# Tuning a nanobody against a DUF3892 domain-containing protein

The target is a DUF3892 domain-containing protein from Microbacteriaceae: MADYAVTGVTKDDDGDIVEVCGPWGKVSLVTAVQLLRIGSTFYVPLKNNRRADITEVRGTNRPYLRTNWDGTTKNNLEELDPC

The starting binder is a nanobody (VHH): QVQLQESGGGLVMTGGSLRLSCAVSGRISSINTVAWFRQAPGKEREFVSGMFLVLEETYSADSVKDRFTISRDKTKNTVYLQMNSLKPEDTAVYYCAARGDSDDIDLYDPNDYDYWGQGTQVTVSS

Backbone model:
Amino acid sequence: MADYAVTGVTKDDDGDIVEVCGPWGKVSLVTAVQLLRIGSTFYVPLKNNRRADITEVRGTNRPYLRTNWDGTTKNNLEELDPC
Amino acid sequence: QVQLQESGGGLVMTGGSLRLSCAVSGRISSINTVAWFRQAPGKEREFVSGMFLVLEETYSADSVKDRFTISRDKTKNTVYLQMNSLKPEDTAVYYCAARGDSDDIDLYDPNDYDYWGQGTQVTVSS
Repeated sequence: MADYAVTGVTKDDDGDIVEVCGPWGKVSLVTAVQLLRIGSTFYVPLKNNRRADITEVRGTNRPYLRTNWDGTTKNNLEELDPC
Repeated sequence: QVQLQESGGGLVMTGGSLRLSCAVSGRISSINTVAWFRQAPGKEREFVSGMFLVLEETYSADSVKDRFTISRDKTKNTVYLQMNSLKPEDTAVYYCAARGDSDDIDLYDPNDYDYWGQGTQVTVSS
């Protein structure tokens, strides 16, 4: 399964992420969720060769993506540059 | 509008191979996923194998994942299903289907696919 580095996001007028992108190209949020569900992985590269893995959250009326593997509520996706 | 046309079906012996083709025409930029479904007599249409066009990620039903491979030729706008080690249980009409990028995420449900070919018959004999 492929492992995709995410270096940017596109946000709508409400500030919600609707696309993610990296050196590999760009996909919609819906497509990224579908790819996660079939076993592909997405992550945000961090300093010192670390990474924050991206997961799907199904807590509201629709899924969204977040990074967080240290137990905090920080979402590194929200700080990325625009696609 | 998107049109899909299957070809490559036929009669083959158990253990044999076939390659199905799905020619895609029309507004190809509007589709996200192409998938193969099949329908055996007396059964409902079932998912076989699919591909996301933008990244060419593939996914397949467990029953065929070791024997069937989906692939694409961008220059011909054609998606292929290579079927190896065929069994009589693989006998069915095979359909190519396509969908756009939508809020519905169920990749395995034929009702979520907007465009369909006419189907091609595959018959596997003993």

Residues are numbered sequentially along each chain, not by an antibody scheme. Nothing here was measured: all structures and binding effects are computed predictions.

The site centers on a helical stretch of the target bearing V30, T31, Q34, L35, R37 and I38. Beside it lie the strand residues Y4, V27 and S28 and the loop residues W24 and S40.

The nanobody's CDR2 covers much of this surface. F52 and Y59 rest on the helix, L55 lies against target Y4, W24 and V27, and E57 hydrogen-bonds to target Y4 and S40. From CDR1, N32 hydrogen-bonds to target T31. In CDR3, D101 does so with target S28 and T31, while I105 and L107 lean on target Q34.

Each mutant is built from, and compared with, the best design so far, called the parent.

## F52→I

The F52→I mutant is predicted to outperform the starting design in binding the target. In CDR2, F52 lies against target T31, Q34, L35 and I38. Isoleucine gives up T31 but keeps the rest, and binder D101 gains a contact with target V30.

A compact, branched side chain may fit beside the aliphatic L35 and I38 more comfortably than a flat ring, even though it covers less of the helix. This mutant becomes the parent.

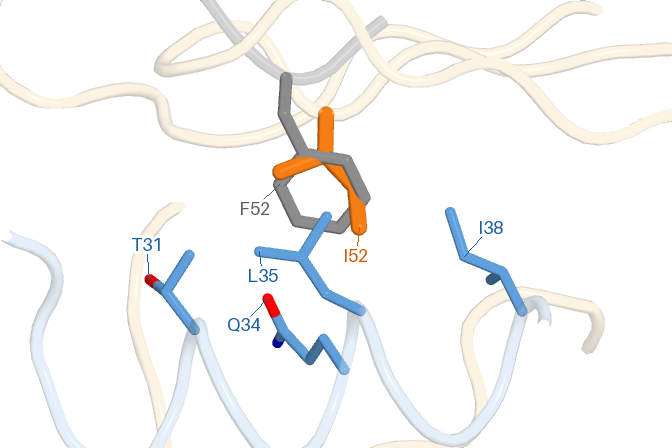
Binder F52→I beside target T31, Q34, L35 and I38, with the old side chain in gray, the new one in orange and target residues in blue. In every panel, a dashed line is a polar contact in that particular model; the text follows the consensus of the predictions, so the two can differ.

## N32→F, E56→D and D104→N

Following N32→F, E56→D and D104→N, predicted affinity decreases relative to the parent. N32 only grazes target T31 and Q34 in this parent, whereas phenylalanine packs against both. Binder positions 56 and 104 have no lasting target contact before or after, and binder D101 loses its hydrogen bond to target S28.

That lost bond, or the removal of a negative charge from CDR3, could outweigh the new packing. The three mutations cannot be judged separately here, and none is kept.

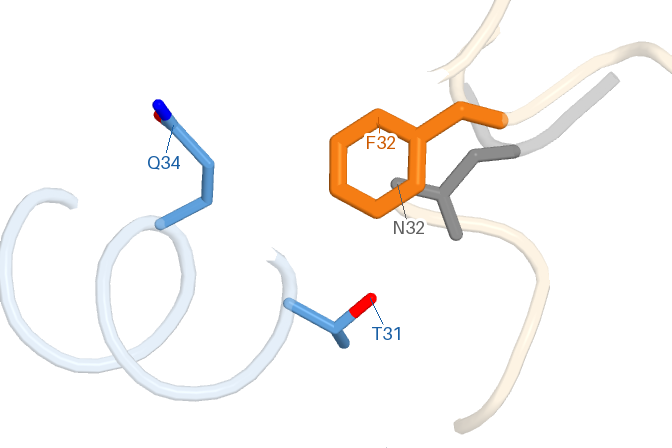
Binder N32→F beside target T31 and Q34.

## E57→D

For binding to the target, E57→D is predicted to make little difference. E57 in CDR2 hydrogen-bonds to target Y4 and S40 and packs against Y4 and L35. The shorter aspartate keeps those hydrogen bonds, adds one to the backbone of target M1, and packs against M1, L35 and I38.

Both acids can accept hydrogen bonds from the tyrosine and serine hydroxyls, which may be why they perform alike. The extra contacts bring no clear gain, so the parent keeps E57.

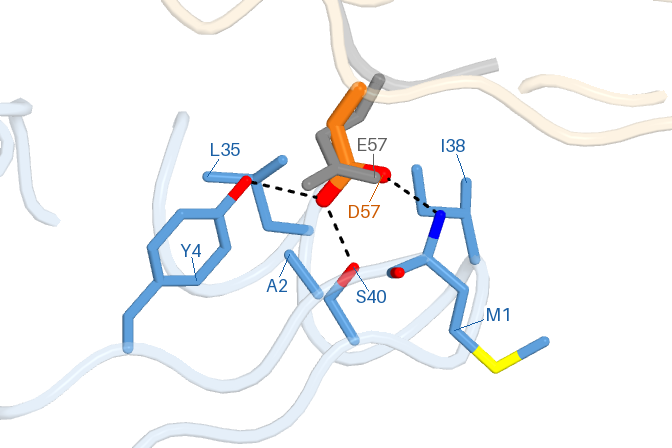
Binder E57→D among target M1, Y4, L35, I38 and S40.

## N32→F, D101→L and D103→E

With N32→F, D101→L and D103→E, affinity for the target is expected to increase. F32 again packs against target T31 and Q34. In CDR3, L101 gives up the aspartate's hydrogen bond to target S28 but stays against V30, and the longer E103 settles onto V30, which D103 only brushes. Binder L107 loses its contact with target Q34.

Leucine and the extra methylene of glutamate plausibly give the valine a more nonpolar cover, although no mutation can be credited alone. All three pass into the new parent.

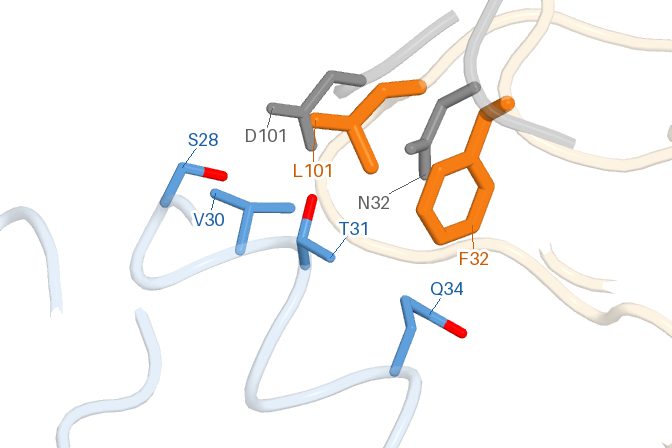
Binder D101→L and N32→F near target S28, V30, T31 and Q34.

## E57→W

The E57→W mutant is predicted to bind far less tightly than the parent. No reliable binding arrangement emerges, so its contacts cannot be read. Tryptophan replaces the carboxylate that bonds to target Y4 and S40 with a bulky ring system, probably a poor match in both size and chemistry. The mutant is discarded.

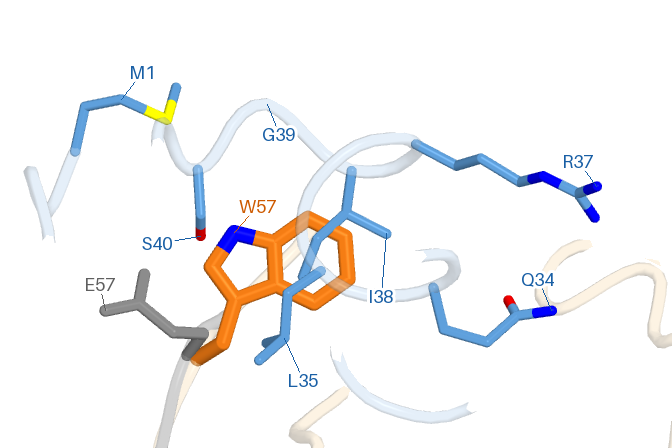
Binder E57→W, laid onto the parent's pose, near target M1, L35, I38 and S40.

## E57→D alongside F32, L101 and E103

If E57→D is made in the current parent, the binder is predicted to bind much worse. The model finds no trustworthy placement for it, although the same mutation was roughly neutral earlier.

Contacts do not explain the difference, since aspartate has already proved able to reach target Y4 and S40. The effect may depend on the rest of the binder, or reflect uncertainty in the prediction. E57 stays.

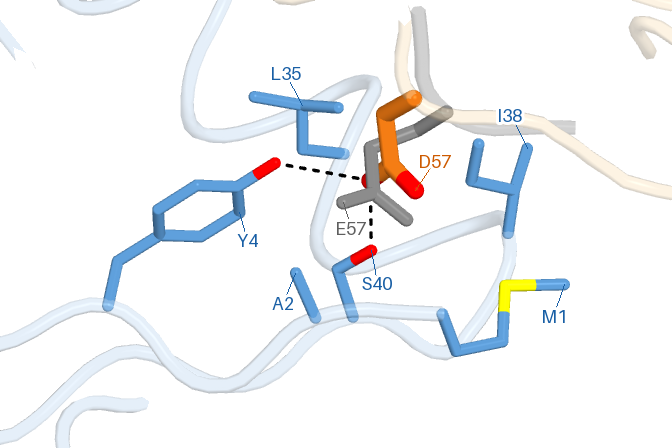
Binder E57→D with target M1, A2, Y4, L35, I38 and S40.

## F32→L, D104→Y and I105→L

The mutant carrying F32→L, D104→Y and I105→L falls far short of the parent in predicted binding. L32 only skims target T31, where the ring covers T31 and Q34. In this parent, D104 forms a salt bridge with target R37, which tyrosine exchanges for packing against V30, V33 and P63. At binder position 105, packing on target Q34 gives way to a backbone hydrogen bond with it.

Losing both the ring and the charge pair is a plausible cause, and the new nonpolar contacts do not make up the deficit. The parent is unchanged.

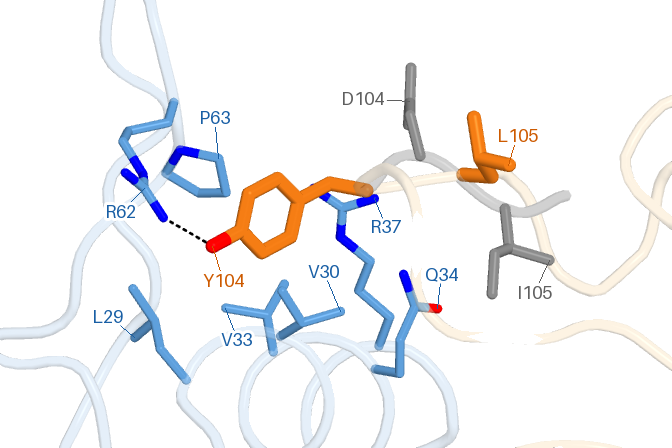
Binder D104→Y and I105→L near target V30, V33, Q34, R37 and P63.

## E57→Y

Following E57→Y, predicted affinity drops sharply, and the complex cannot be modelled with confidence. Tyrosine has a hydroxyl, but it sits at the end of a rigid ring and is unlikely to reproduce the glutamate's bonds to target Y4 and S40. Together with the tryptophan result, this suggests that binder position 57 is unsuited to aromatics. The mutation is dropped.

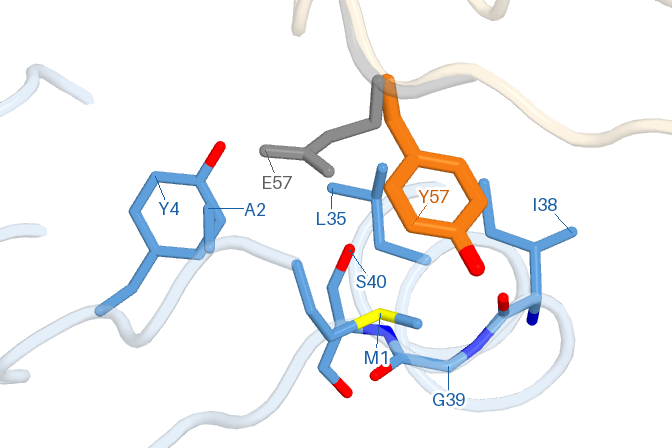
Binder E57→Y, laid onto the parent's pose, near target M1, Y4, L35, I38 and S40.

## F32→H, E103→W and D104→Q

The combination of F32→H, E103→W and D104→Q is predicted to harm binding. H32 hydrogen-bonds to target T31 and Q34 instead of packing on them. W103 spreads beyond target V30 to L29, R62 and P63, while Q104 loses the salt bridge to R37 and finds no stable partner.

The mutant removes two acids from a loop that faces target arginines, which may cost more than the broader tryptophan contact returns. It is not carried forward.

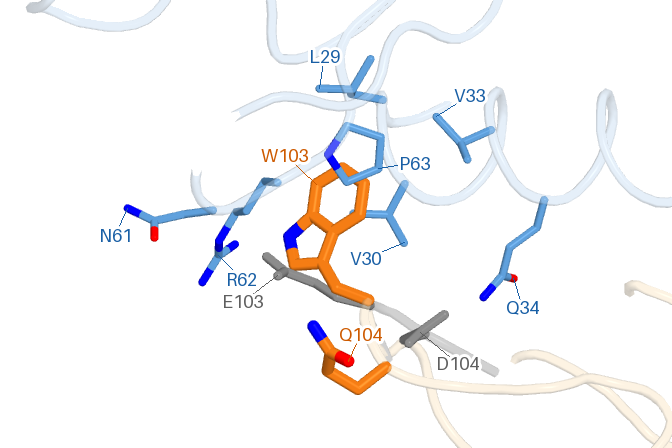
Binder E103→W and D104→Q near target L29, V30, Q34, R62 and P63.

## F32→A

With F32→A, affinity is expected to fall steeply. Alanine is too short to reach target T31 and makes only glancing contact with Q34. Because this mutation is made alone, it is good evidence that the CDR1 ring matters, probably by covering the carbon atoms of those two polar side chains. F32 is retained.

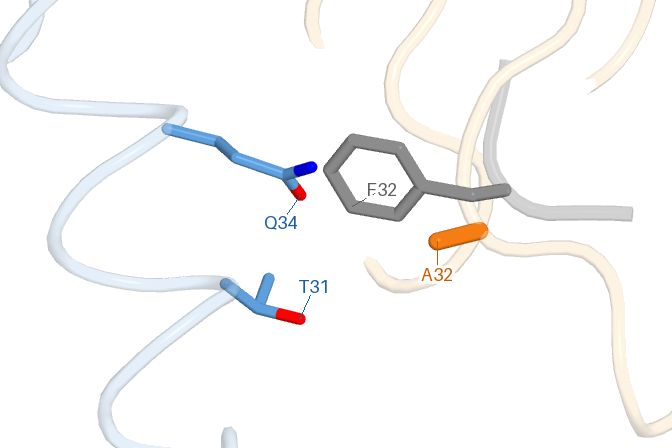
Binder F32→A beside target T31 and Q34.

## I31→V, E57→D and I105→L

The mutant with I31→V, E57→D and I105→L is predicted to bind more tightly than the parent. Binder residue 31 has no persistent target contact in either form. D57 keeps the hydrogen bonds to target Y4 and S40 and the packing on Y4 and L35, while adding contact with M1 and I38 and a hydrogen bond to the M1 backbone. Binder T58 now forms a backbone-to-backbone hydrogen bond with target M1, and L105 trades packing on target Q34 for a backbone hydrogen bond.

The shorter acid may let CDR2 lie closer to the target's N-terminus. Yet E57→D alone was strongly unfavorable in this same parent, so the gain belongs to the combination. It becomes the new parent.

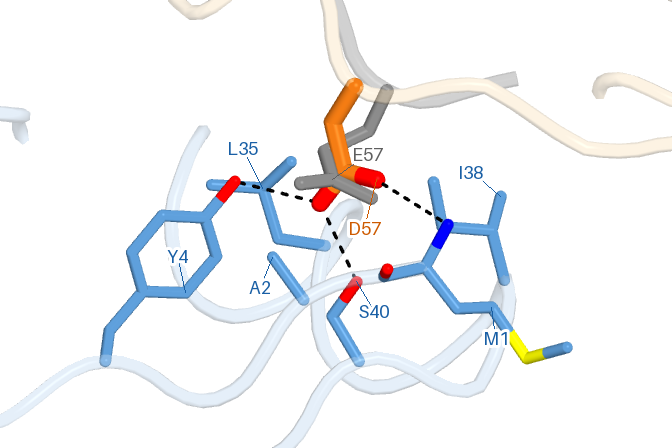
Binder E57→D surrounded by target M1, Y4, L35, I38 and S40.

## R99→V

If R99→V is made, the binder is predicted to bind better. Neither arginine nor valine at this position, near the base of CDR3, holds a contact with the target. Farther along the loop, however, binder L107 regains its packing on target Q34.

The effect is presumably indirect. Valine may help shape the loop, or removing a positive charge may ease the approach to the target's arginines. V99 joins the parent.

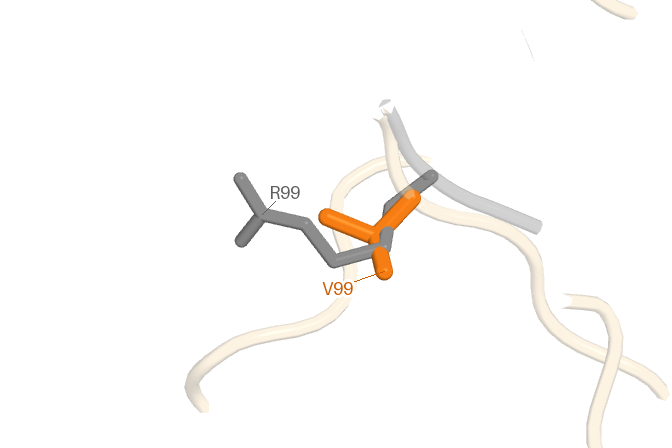
Binder R99→V, with no target residue close enough to be drawn.

## F32→W

The F32→W mutant underperforms the parent in predicted binding. Tryptophan still packs against target T31 and Q34 and adds a hydrogen bond to T31. Elsewhere, binder V54 gains contact with target V27, but binder Y108 comes away from target I38.

The larger ring may shift how the nanobody sits on the helix. With alanine apparently too small and tryptophan too large, phenylalanine stays.

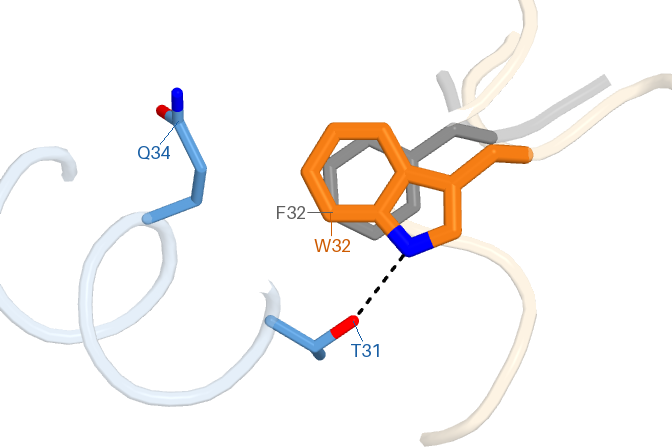
Binder F32→W beside target T31 and Q34.

## V54→Y, L55→V and S102→Q

Following V54→Y, L55→V and S102→Q, computed affinity decreases. Y54 packs against target V27 and hydrogen-bonds to the backbone of K26, where valine has only a marginal contact. V55, however, leaves the patch formed by target Y4, W24 and V27 and rests on L35 instead. Binder I52 loses target Q34, and binder residue 102 remains at the fringe of target V30 and Q34.

Valine is probably too short to fill the aromatic patch as leucine does, though its effect is not isolated. None of these mutations is kept.

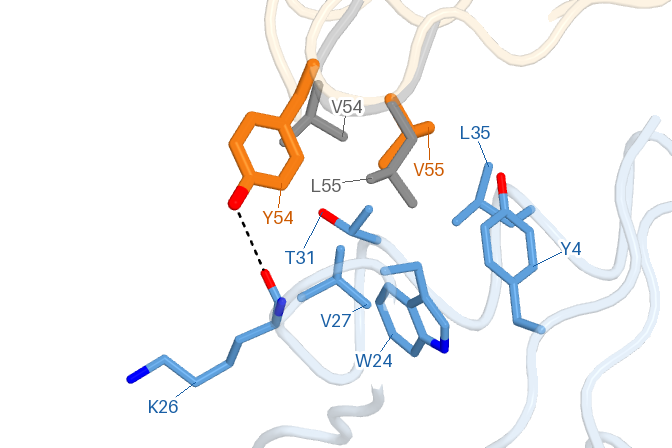
Binder L55→V and V54→Y near target Y4, W24, K26, V27 and L35.

## Y59→Q

Y59→Q is predicted to be very damaging to binding, leaving no dependable model of the complex. In the parent, this CDR2 tyrosine lies against target I38. A flexible, polar glutamine is probably a poor substitute for a broad ring on a hydrophobic side chain. The contact looks modest, but the result argues for keeping Y59.

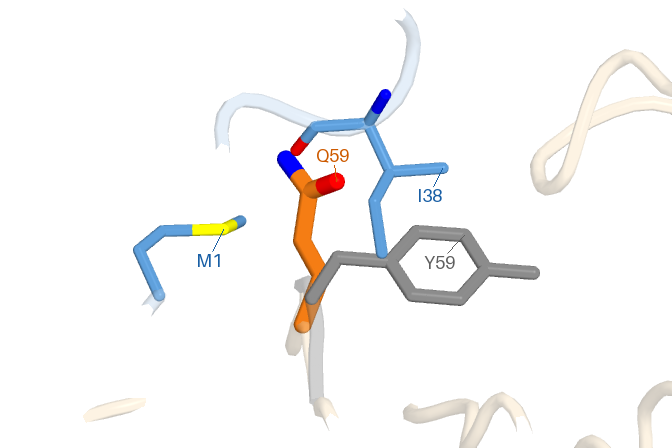
Binder Y59→Q near target M1 and I38.

## F32→H, I52→G and L107→R

With F32→H, I52→G and L107→R, affinity is expected to decrease greatly, and the binder's position becomes uncertain. All three original residues pack against target Q34, with F32 also covering T31 and I52 covering L35 and I38.

Glycine would leave a gap, histidine is more polar than phenylalanine, and arginine brings positive charge toward the helix carrying target R37. Any of these could contribute, and the parent stands.

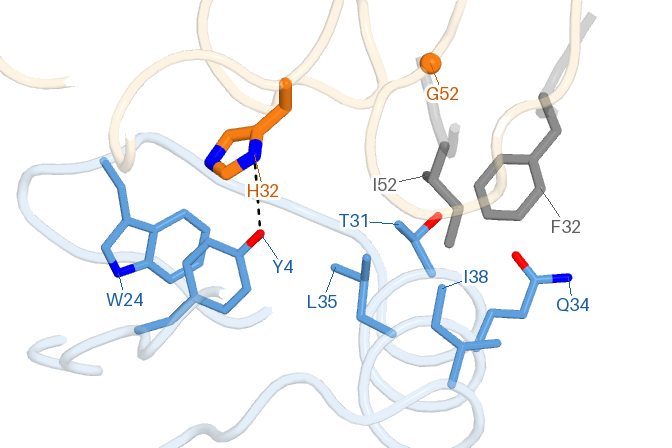
Binder I52→G and F32→H near target T31, Q34, L35 and I38.

## E56→D, D57→E and L105→I

The mutant with E56→D, D57→E and L105→I is likely, by computation, to bind less tightly than the parent. Binder residue 56 still has no regular target partner. E57 keeps target Y4, L35 and S40 but loses M1 and I38, and the backbone bond between binder T58 and target M1 disappears. I105 keeps the backbone hydrogen bond to target Q34 and also packs on it, while binder V54 gains contact with target V27.

Those additions do not rescue the mutant. The result fits a role for the contacts with the target's N-terminus, without proving it, and D57 and L105 remain.

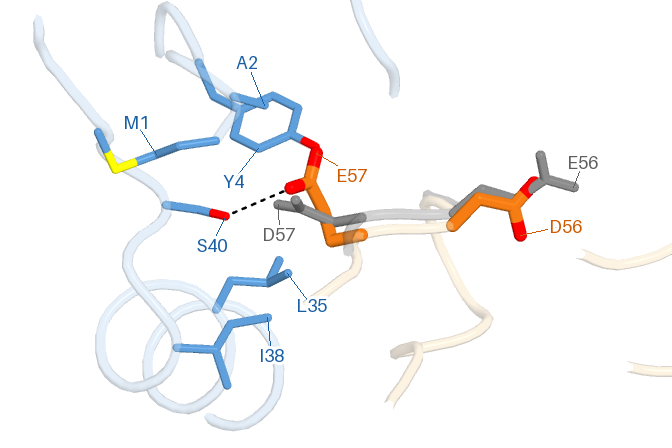
Binder D57→E and E56→D near target M1, Y4, L35, I38 and S40.

## L55→F, Y59→N and S102→A

If L55→F, Y59→N and S102→A are made, the binder is predicted to bind far worse, with no credible bound arrangement. Asparagine removes the ring from target I38, as glutamine did, and that alone might suffice. Phenylalanine could also crowd target Y4, W24 and V27, whereas binder S102 has little contact to lose. The mutant is set aside.

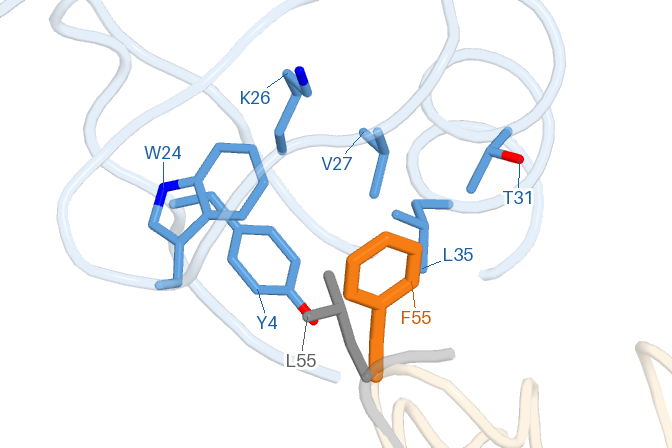
Binder L55→F, laid onto the parent's pose, near target Y4, W24 and V27.

## L55→Y, D57→G and Y59→L

The mutant carrying L55→Y, D57→G and Y59→L trails the parent badly in predicted binding and cannot be placed reliably on the target. Glycine removes the carboxylate that engages target M1, Y4 and S40. Meanwhile, tyrosine adds bulk at the target's Y4 and W24 patch, and leucine replaces the ring on target I38. With so much of CDR2 altered, the loss cannot be assigned to one mutation, and none is kept.

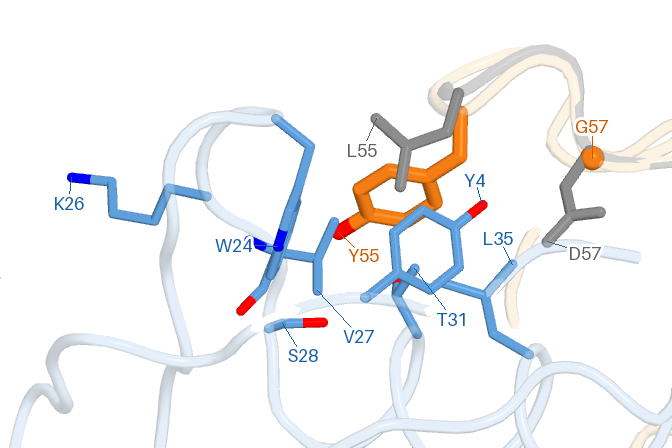
Binder L55→Y and D57→G, laid onto the parent's pose, near target Y4, W24, V27 and L35.

## The resulting design

The best design overall is the parent established by R99→V: QVQLQESGGGLVMTGGSLRLSCAVSGRISSVFTVAWFRQAPGKEREFVSGMILVLEDTYSADSVKDRFTISRDKTKNTVYLQMNSLKPEDTAVYYCAAVGLSEDLDLYDPNDYDYWGQGTQVTVSS

It carries I31→V, N32→F, F52→I, E57→D, R99→V, D101→L, D103→E and I105→L. It is predicted to bind far better than the starting nanobody, and its interface is modelled with confidence.

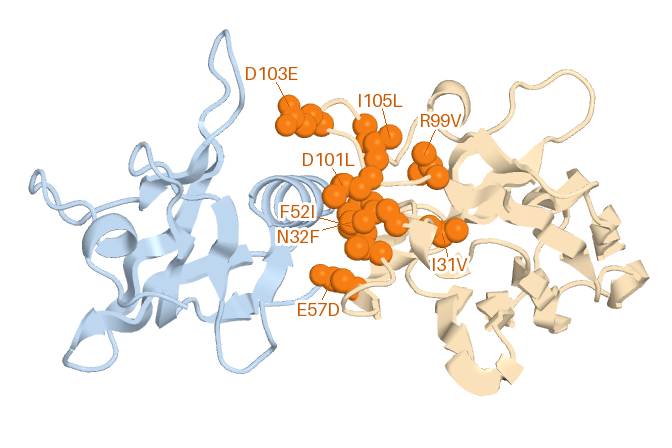
The whole final complex, with the target in pale blue, the binder in pale orange and side chains that differ from the start as orange spheres.

## What this target wants from a binder

The predictions favor well-fitted nonpolar side chains along the target's helix. Binder position 32 does best with phenylalanine over target T31 and Q34, position 52 with isoleucine against Q34, L35 and I38, and position 59 with tyrosine on I38. Binder L101, L107 and Y108 extend this cover to target V30, Q34 and I38, and L105 adds a backbone hydrogen bond to Q34. Leucine at 55 appears to suit the target's Y4, W24 and V27 patch, though its replacements were tried only in combinations.

Around that surface, the predictions favor acids. Binder position 57 should carry a carboxylate for target Y4 and S40. Aspartate, which also reaches target M1, is preferred only in the company of V31 and L105. Binder E103 packs on target V30 and forms a salt bridge with R62 in the final model. D104 is also worth keeping: it pairs with target R37 in some models, and every combination that replaced it fared worse. Away from the contact surface, valine is favored over arginine at 99.

The predictions argue against aromatics at 57, alanine or tryptophan at 32, and glutamine in place of the ring at 59. They also caution against judging a mutation by added contacts alone, or assuming that its effect carries over from one parent to another.